# Nanobody mutations against a YjbQ family protein

Target, a YjbQ family protein from Thermoprotei: MVTLITLESCGKGVYDITPRILEIVEKSGKNDGVVVVSSLSPLTAIITIEYESRLLGDLLKLIDELPVKDPYLQISLFPRSIALPLVNGDLELGSFQQVALLDLNADKGERKVGVTIL

Starting nanobody, numbered sequentially along the chain: DVQLVESGGGLVQAGGSLRLSCAASGFTSDNYDRYWGRQAPGKGREWVSGIDQLDDPMAYASSVKGRFTISRDNAKNTLYLQMNNLKPEDTALYYCVKFGRVKDDDPGKPKLKRYWGQGTQVTVSS

Co-folded model of the target and the binder:
């Protein structure tokens, strides 16, 4: 079963979605398994990253400096879905990492993310 | 002891406005996402909006776009939600959450922790 996260993006950026994912995991009552997080909107991807301003700024600068300027090609370099182990009710992430939506859309608008617990 | 206390709820007619506050105390770290959620009678919890651990506003839920504005006063350790053009479907218990990773006895594996307030009731009459 896929649970949808609907959020209003303020445009190009990186949006922390970890608290919304964990709310869904808690409501499911599952403590062990796999959580699959999927971007469901154009020009978006799912990444794990330390949510720190200089690192996020460097990521966006890196993308802007790619030789290819087509955002549909740029976003293809990042995963549309990631799978995260669920162990004793917690997501297994790297130290200080969170799950984020990478959004390359210039315009404000609605974005959708799917959360599947297996 | 950590504590989150919501205030500012009440009864308001449709089209009206309310401003919610969430005062936080007892926290020794400032590296938390802070967000508002709500729970309508007989429904599950809905995430509304937040301020991330970098002190930037997070995205809003589509249901409140253009009507609600999140803000904060870090000197007072207080999170705000300005709610305009209220509708009967906005009727809910509104609660705030602090969420983040905290050090424990296993320093290679920081645990995610979530702290909840008790909530403040908002009732919007038609």
């Amino acid at each position: 079963m896929v649970t949808l996260i609907t959020l209003e993006s303020c445009g190009k950026g990186v949006y922390d979605i970890t608290p919304r994912i964990l709310e869904i995991v808690e409501k499911s009552g599952k403590n062990d398994g796999v959580v699959v997080v999927s971007s469901l909107s154009p020009l978006t991807a799912i990444i794990t990253i330390e949510y720190e301003s200089r690192l996020l700024g460097d990521l966006l600068k890196l993308i802007d400096e790619l030789p290819v300027k087509d955002p549909y090609l740029q976003i293809s370099l990042f995963p549309r879905s990631i799978a995260l182990p669920l162990v004793n009710g917690d997501l297994e992430l790297g130290s200080f990492q969170q799950v984020a939506l990478l959004d390359l859309n210039a315009d404000k608008g609605e974005r959708k993310v799917g959360v599947t617990i297996l | 002891d950590v504590q989150l206390v919501e205030s500012g709820g009440g009864l308001v007619q449709a089209g009206g406005s309310l401003r919610l506050s969430c005062a936080a105390s007892g926290f020794t770290s400032d590296n938390y996402d802070r967000y508002w959620g709500r729970q309508a009678p007989g429904k599950g919890r809905e995430w509304v909006s937040g301020i991330d651990q970098l002190d930037d506003p997070m995205a809003y839920a589509s249901s409140v776009k253009g009507r609600f504005t999140i803000s904060r006063d870090n000197a007072k350790n207080t999170l705000y939600l300005q709610m305009n053009n209220l509708k009967p479907e906005d009727t809910a218990l509104y609660y705030c959450v602090k969420f983040g990773r905290v050090k424990d006895d296993d320093p290679g594996k920081p645990k995610l922790k979530r702290y909840w307030g008790q909530g403040t009731q908002v009732t919007v009459s038609s």

All structures and effects here are predicted; none comes from measurement.

## The CDR2 and CDR3 loops

Candidate 1 puts isoleucine in place of Met58 and tyrosine in place of Lys103. The parent sequence, initially the starting nanobody, has no reliable placement on the target, so its contacts are unknown. Is it true that predicted binding is unaffected?

Result: No, it drops. The placement stays uncertain, leaving no contacts to explain why.

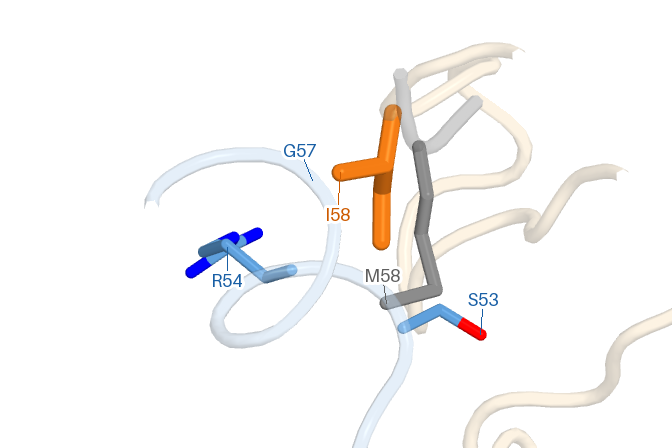
Isoleucine in place of Met58, with the old side chain gray, the new one orange and target Ser53, Arg54 and Gly57 blue. Here and below, any dashes link polar atoms that lie close in one sampled model; some don't hold up in repeat predictions, and the text doesn't count them.

Candidate 2 has isoleucine in place of Leu54 and valine in place of Phe99. Would you classify predicted binding as increased, decreased or unchanged?

Result: Decreased. Both positions stay hydrophobic, and no dependable interface emerges.

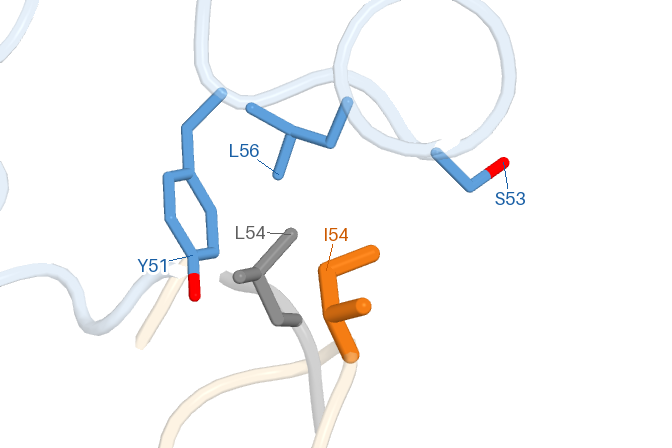
Isoleucine in place of Leu54, with target Tyr51, Ser53 and Leu56.

Candidate 3 has phenylalanine in place of Pro57 and lysine in place of Met58. Does this compromise modelled binding?

Result: Yes. With an added ring and positive charge in CDR2, the nanobody still has no clear placement.

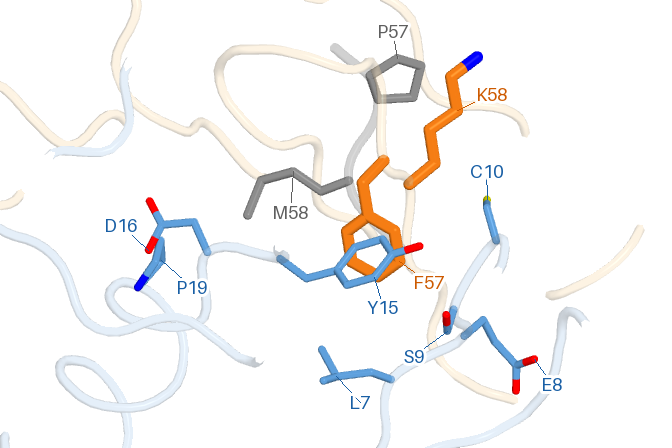
Phenylalanine in place of Pro57 and lysine in place of Met58, with target Glu8, Cys10 and Tyr15.

Candidate 4 has glutamate in place of Asp52 and glycine in place of Phe99. Is predicted binding preserved, improved or reduced?

Result: Reduced. Glycine may loosen CDR3, but no reliable contacts support an explanation.

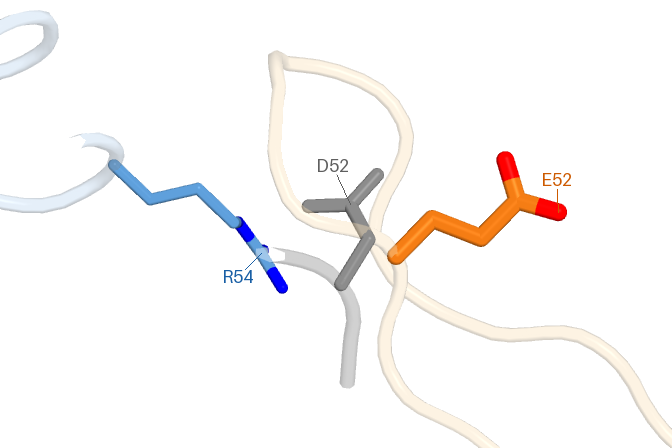
Glutamate in place of Asp52, with target Arg54.

Candidate 5 has threonine in place of Arg101 and valine in place of Pro110, both in CDR3. How is it expected to bind compared with the parent sequence?

Result: More weakly, with its position on the target unresolved.

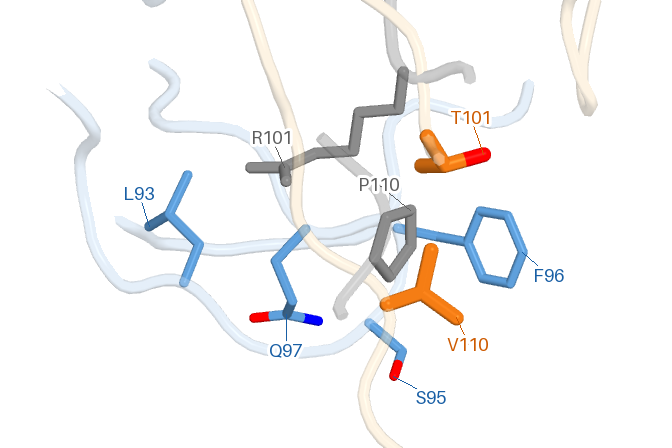
Threonine in place of Arg101 and valine in place of Pro110, with target Ser95 and Phe96.

Candidate 6 has threonine in place of Ala59 and leucine in place of Arg101. Is it true that computed binding stays the same?

Result: No, it falls. The structure is too uncertain to suggest why.

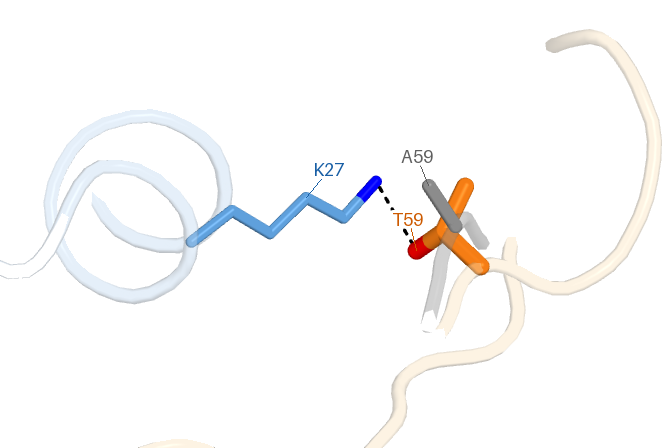
Threonine in place of Ala59, with target Lys27.

Candidate 7 has proline in place of Gln53 and lysine in place of Arg101. Is predicted binding increased, decreased or unchanged?

Result: Greatly increased, and this becomes the parent sequence. A defined interface appears: binder Pro53 rests against target Tyr51, Glu52, Ser53 and Leu56, and binder Lys101 against target Phe96. Proline may stiffen CDR2 into a fitting shape, while lysine's hydrocarbon stem may suit the aromatic ring. Neither mutation can be credited alone.

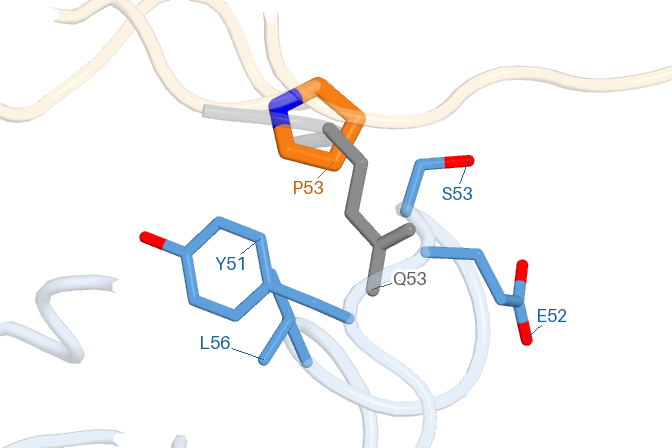
Proline in place of Gln53, with target Tyr51, Glu52, Ser53 and Leu56.

## Around target Tyr15, Asp16 and Tyr51

Candidate 8 has tryptophan in place of Asp33 and tyrosine in place of Phe99. In CDR1, Asp33 touches target Tyr51 and the like-charged Asp16, and hydrogen-bonds to target Gln98. Binder Phe99 meets target Pro19 and Gln98. Is modelled binding compromised?

Result: Yes, severely, and the placement becomes unreliable. Added bulk and the loss of aspartate's hydrogen bond may outweigh any relief from charge repulsion.

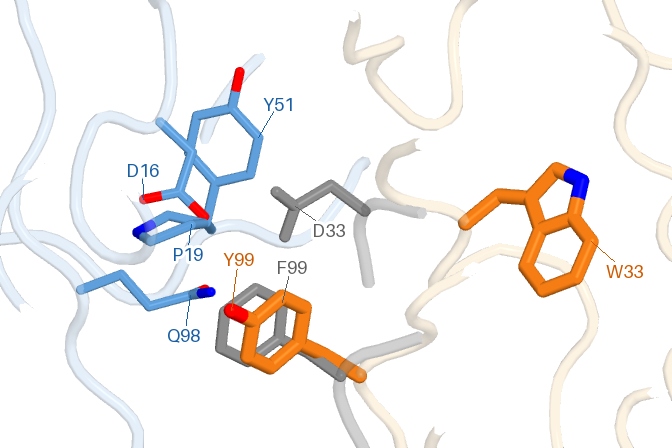
Tryptophan in place of Asp33 and tyrosine in place of Phe99, with target Asp16, Pro19, Tyr51 and Gln98.

Candidate 9 has arginine in place of Asp56, which lacks a steady partner, and phenylalanine in place of Pro57, which touches target Gly13 and Tyr15. Is predicted binding preserved, improved or reduced?

Result: Improved, and both mutations join the parent sequence. Binder Phe57 covers target Gly13, Val14, Tyr15 and Leu60, while Arg56 only grazes target Cys10, Gly57 and Leu60. Binder Ser62 gains a hydrogen bond to target Glu110 and binder Phe99 reaches target Thr18, though binder Tyr32 and Tyr60 lose target Tyr51 and Cys10, respectively.

The ring plausibly fills a hydrophobic patch. However, Phe57 also appears in unsuccessful candidate 3, so any benefit seems to depend on the accompanying residues.

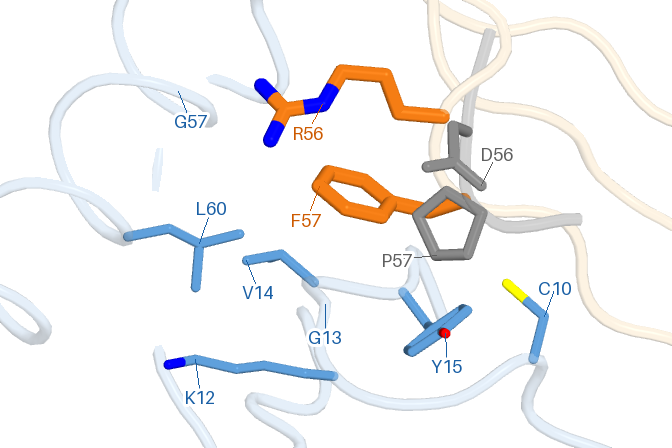
Arginine in place of Asp56 and phenylalanine in place of Pro57, with target Gly13, Val14, Tyr15 and Leu60.

Candidate 10 has leucine in place of Pro53, now touching target Tyr51, and histidine in place of Lys101, touching target Phe96. How is it expected to bind compared with the parent sequence?

Result: Far more weakly. Both contacts persist, and binder His101 and Phe99 add target Gln98 and Leu22, respectively. Yet binder Tyr32 loses its packing and hydrogen bond with target Glu50, and binder Asp33 loses its bond to target Gln98. Disturbing CDR1 may cost more than the new contacts repay.

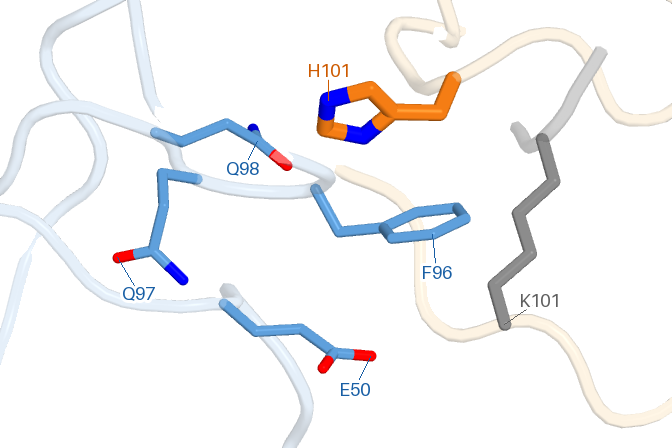
Histidine in place of Lys101, with target Glu50, Phe96 and Gln98.

Candidate 11 has leucine in place of Phe57, which covers the target's Tyr15 patch, and aspartate in place of Arg114, which touches target Leu22 and forms a salt bridge with target Glu26. Is it true that predicted binding is unaffected?

Result: No, it drops sharply, and no dependable interface remains. Aspartate probably repels target Glu26, and leucine may fill the patch less well than a ring.

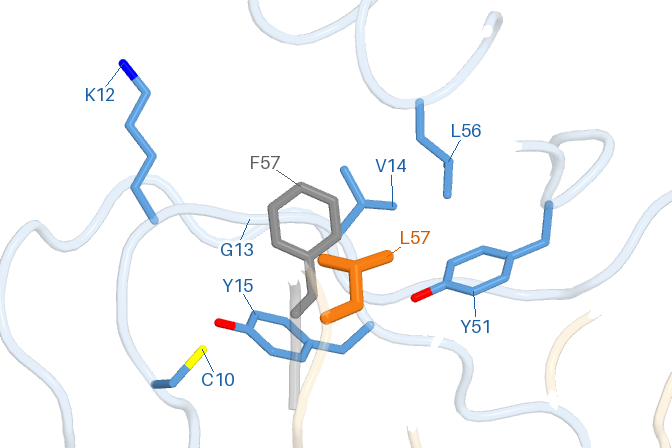
Leucine in place of Phe57, with target Gly13, Val14 and Tyr15.

## Around target Pro19, Glu50 and Phe96

Candidate 12 has proline in place of Arg56, whose contacts are faint, and arginine in place of Leu112, a CDR3 residue lying against target Phe96 and Gln98. Is computed binding increased, decreased or unchanged?

Result: Greatly decreased, with the placement now uncertain. A charge may be poorly tolerated at leucine's packed site, or proline may distort CDR2.

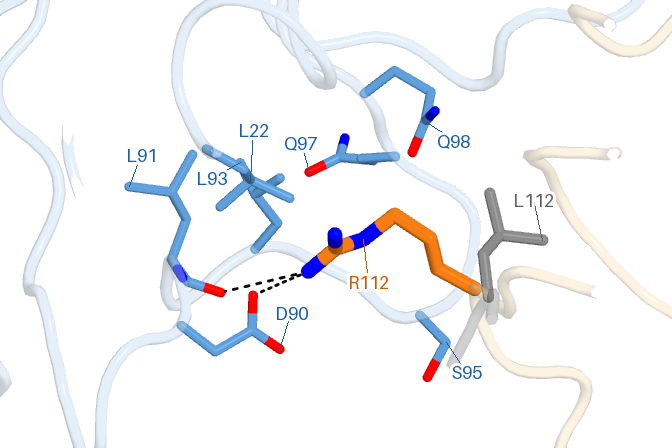
Arginine in place of Leu112, with target Leu22, Leu93 and Gln98.

Candidate 13 has phenylalanine in place of Tyr35, a CDR1 residue touching target Pro19, and valine in place of Phe99, which spans target Thr18, Pro19 and Gln98. Does this compromise predicted binding?

Result: Yes. Binder Phe35 keeps its contact, but Val99 only brushes target Gln98, probably being too short to fill the site. Binder Tyr32 regains target Tyr51, while binder Asp33 loses its hydrogen bond and binder Arg114 leaves target Leu22. Either mutation could contribute.

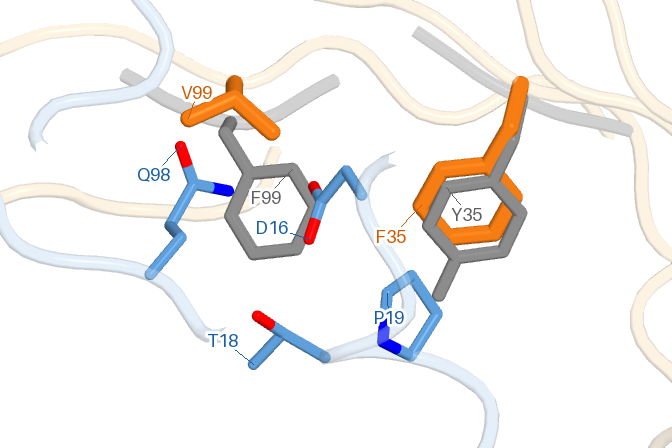
Phenylalanine in place of Tyr35 and valine in place of Phe99, with target Thr18, Pro19 and Gln98.

Candidate 14 pairs phenylalanine in place of Tyr35, beside target Pro19, with threonine in place of Pro110, which rests on target Phe96. Is modelled binding preserved, improved or reduced?

Result: Greatly reduced. Binder Phe35 again holds its contact, but Thr110 scarcely reaches target Phe96. Losing proline's fit against the ring is a plausible cause, although the missing tyrosine hydroxyl may also matter.

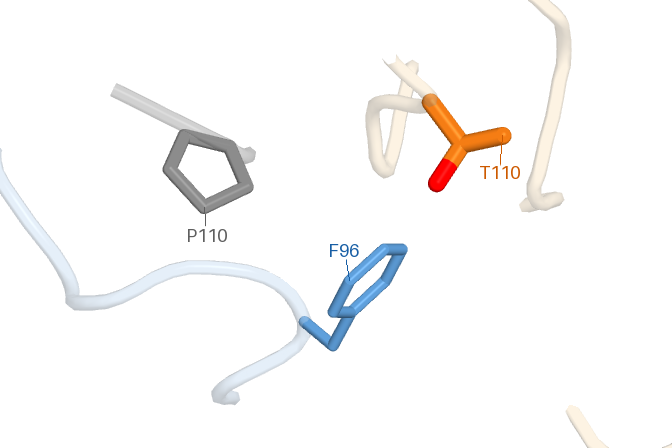
Threonine in place of Pro110, with target Phe96.

Candidate 15 has arginine in place of Tyr32, which touches and hydrogen-bonds to target Glu50, and tryptophan in place of Met58, which skims target Glu8, Ser9, Cys10 and Tyr15. How is it expected to bind compared with the parent sequence?

Result: About equally well, and the parent sequence stays. Binder Arg32 forms a salt bridge with target Glu50 and hydrogen bonds to target Gln98 and the Phe96 backbone. Binder Trp58 touches target Cys10, and their backbones share a hydrogen bond. The cost of stripping water from polar groups may offset these gains.

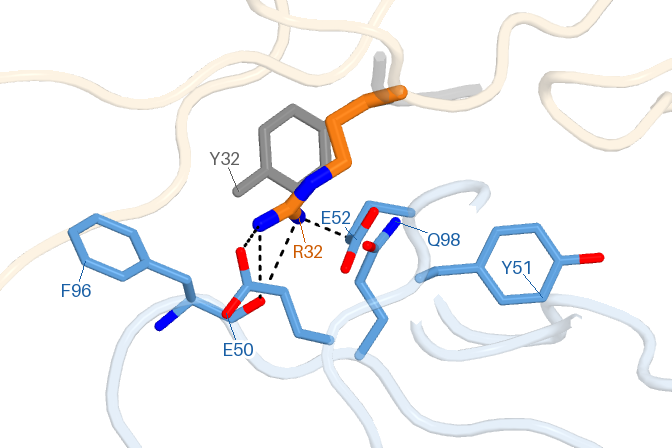
Arginine in place of Tyr32, with target Glu50, Phe96 and Gln98.

## The whole interface

Candidate 9 is the best design, predicted to bind far better than the start. It carries Pro53, Arg56, Phe57 and Lys101: DVQLVESGGGLVQAGGSLRLSCAASGFTSDNYDRYWGRQAPGKGREWVSGIDPLDRFMAYASSVKGRFTISRDNAKNTLYLQMNNLKPEDTALYYCVKFGKVKDDDPGKPKLKRYWGQGTQVTVSS

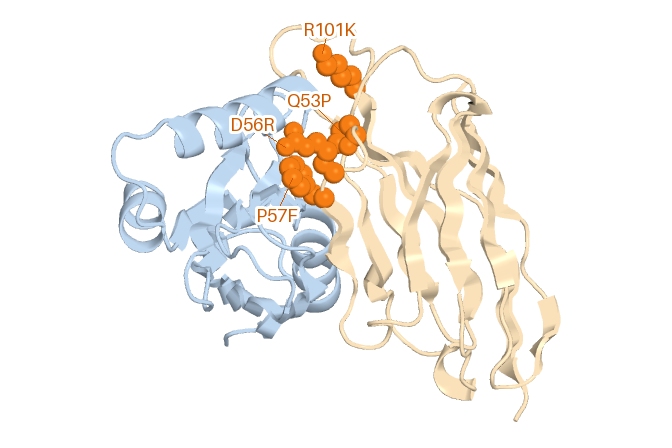
The final complex, with the target pale blue, the nanobody pale orange and its mutated side chains as orange spheres.

In CDR2, the predictions favor a rigid Pro53 against target Tyr51 and an aromatic Phe57 over target Gly13 to Tyr15 and Leu60. In CDR3, they favor Phe99's ring beside target Thr18 and Pro19, with the nonpolar parts of Lys101, Pro110 and Leu112 around target Phe96.

They also favor keeping the polar pairs. Binder Tyr32 and Asp33 hydrogen-bond to target Glu50 and Gln98, respectively. Positively charged binder residues meet the target's acids: Arg45 and Arg114 at Glu26, Lys65 at Glu8, and Lys109 at Glu92.

Because the mutations come in pairs, individual preferences remain inferences. The predictions argue against replacing binder Pro53 or Pro110, shrinking Phe57 or Phe99, enlarging Asp33, removing Tyr35's hydroxyl, putting a charge at Leu112 or reversing that of Arg114.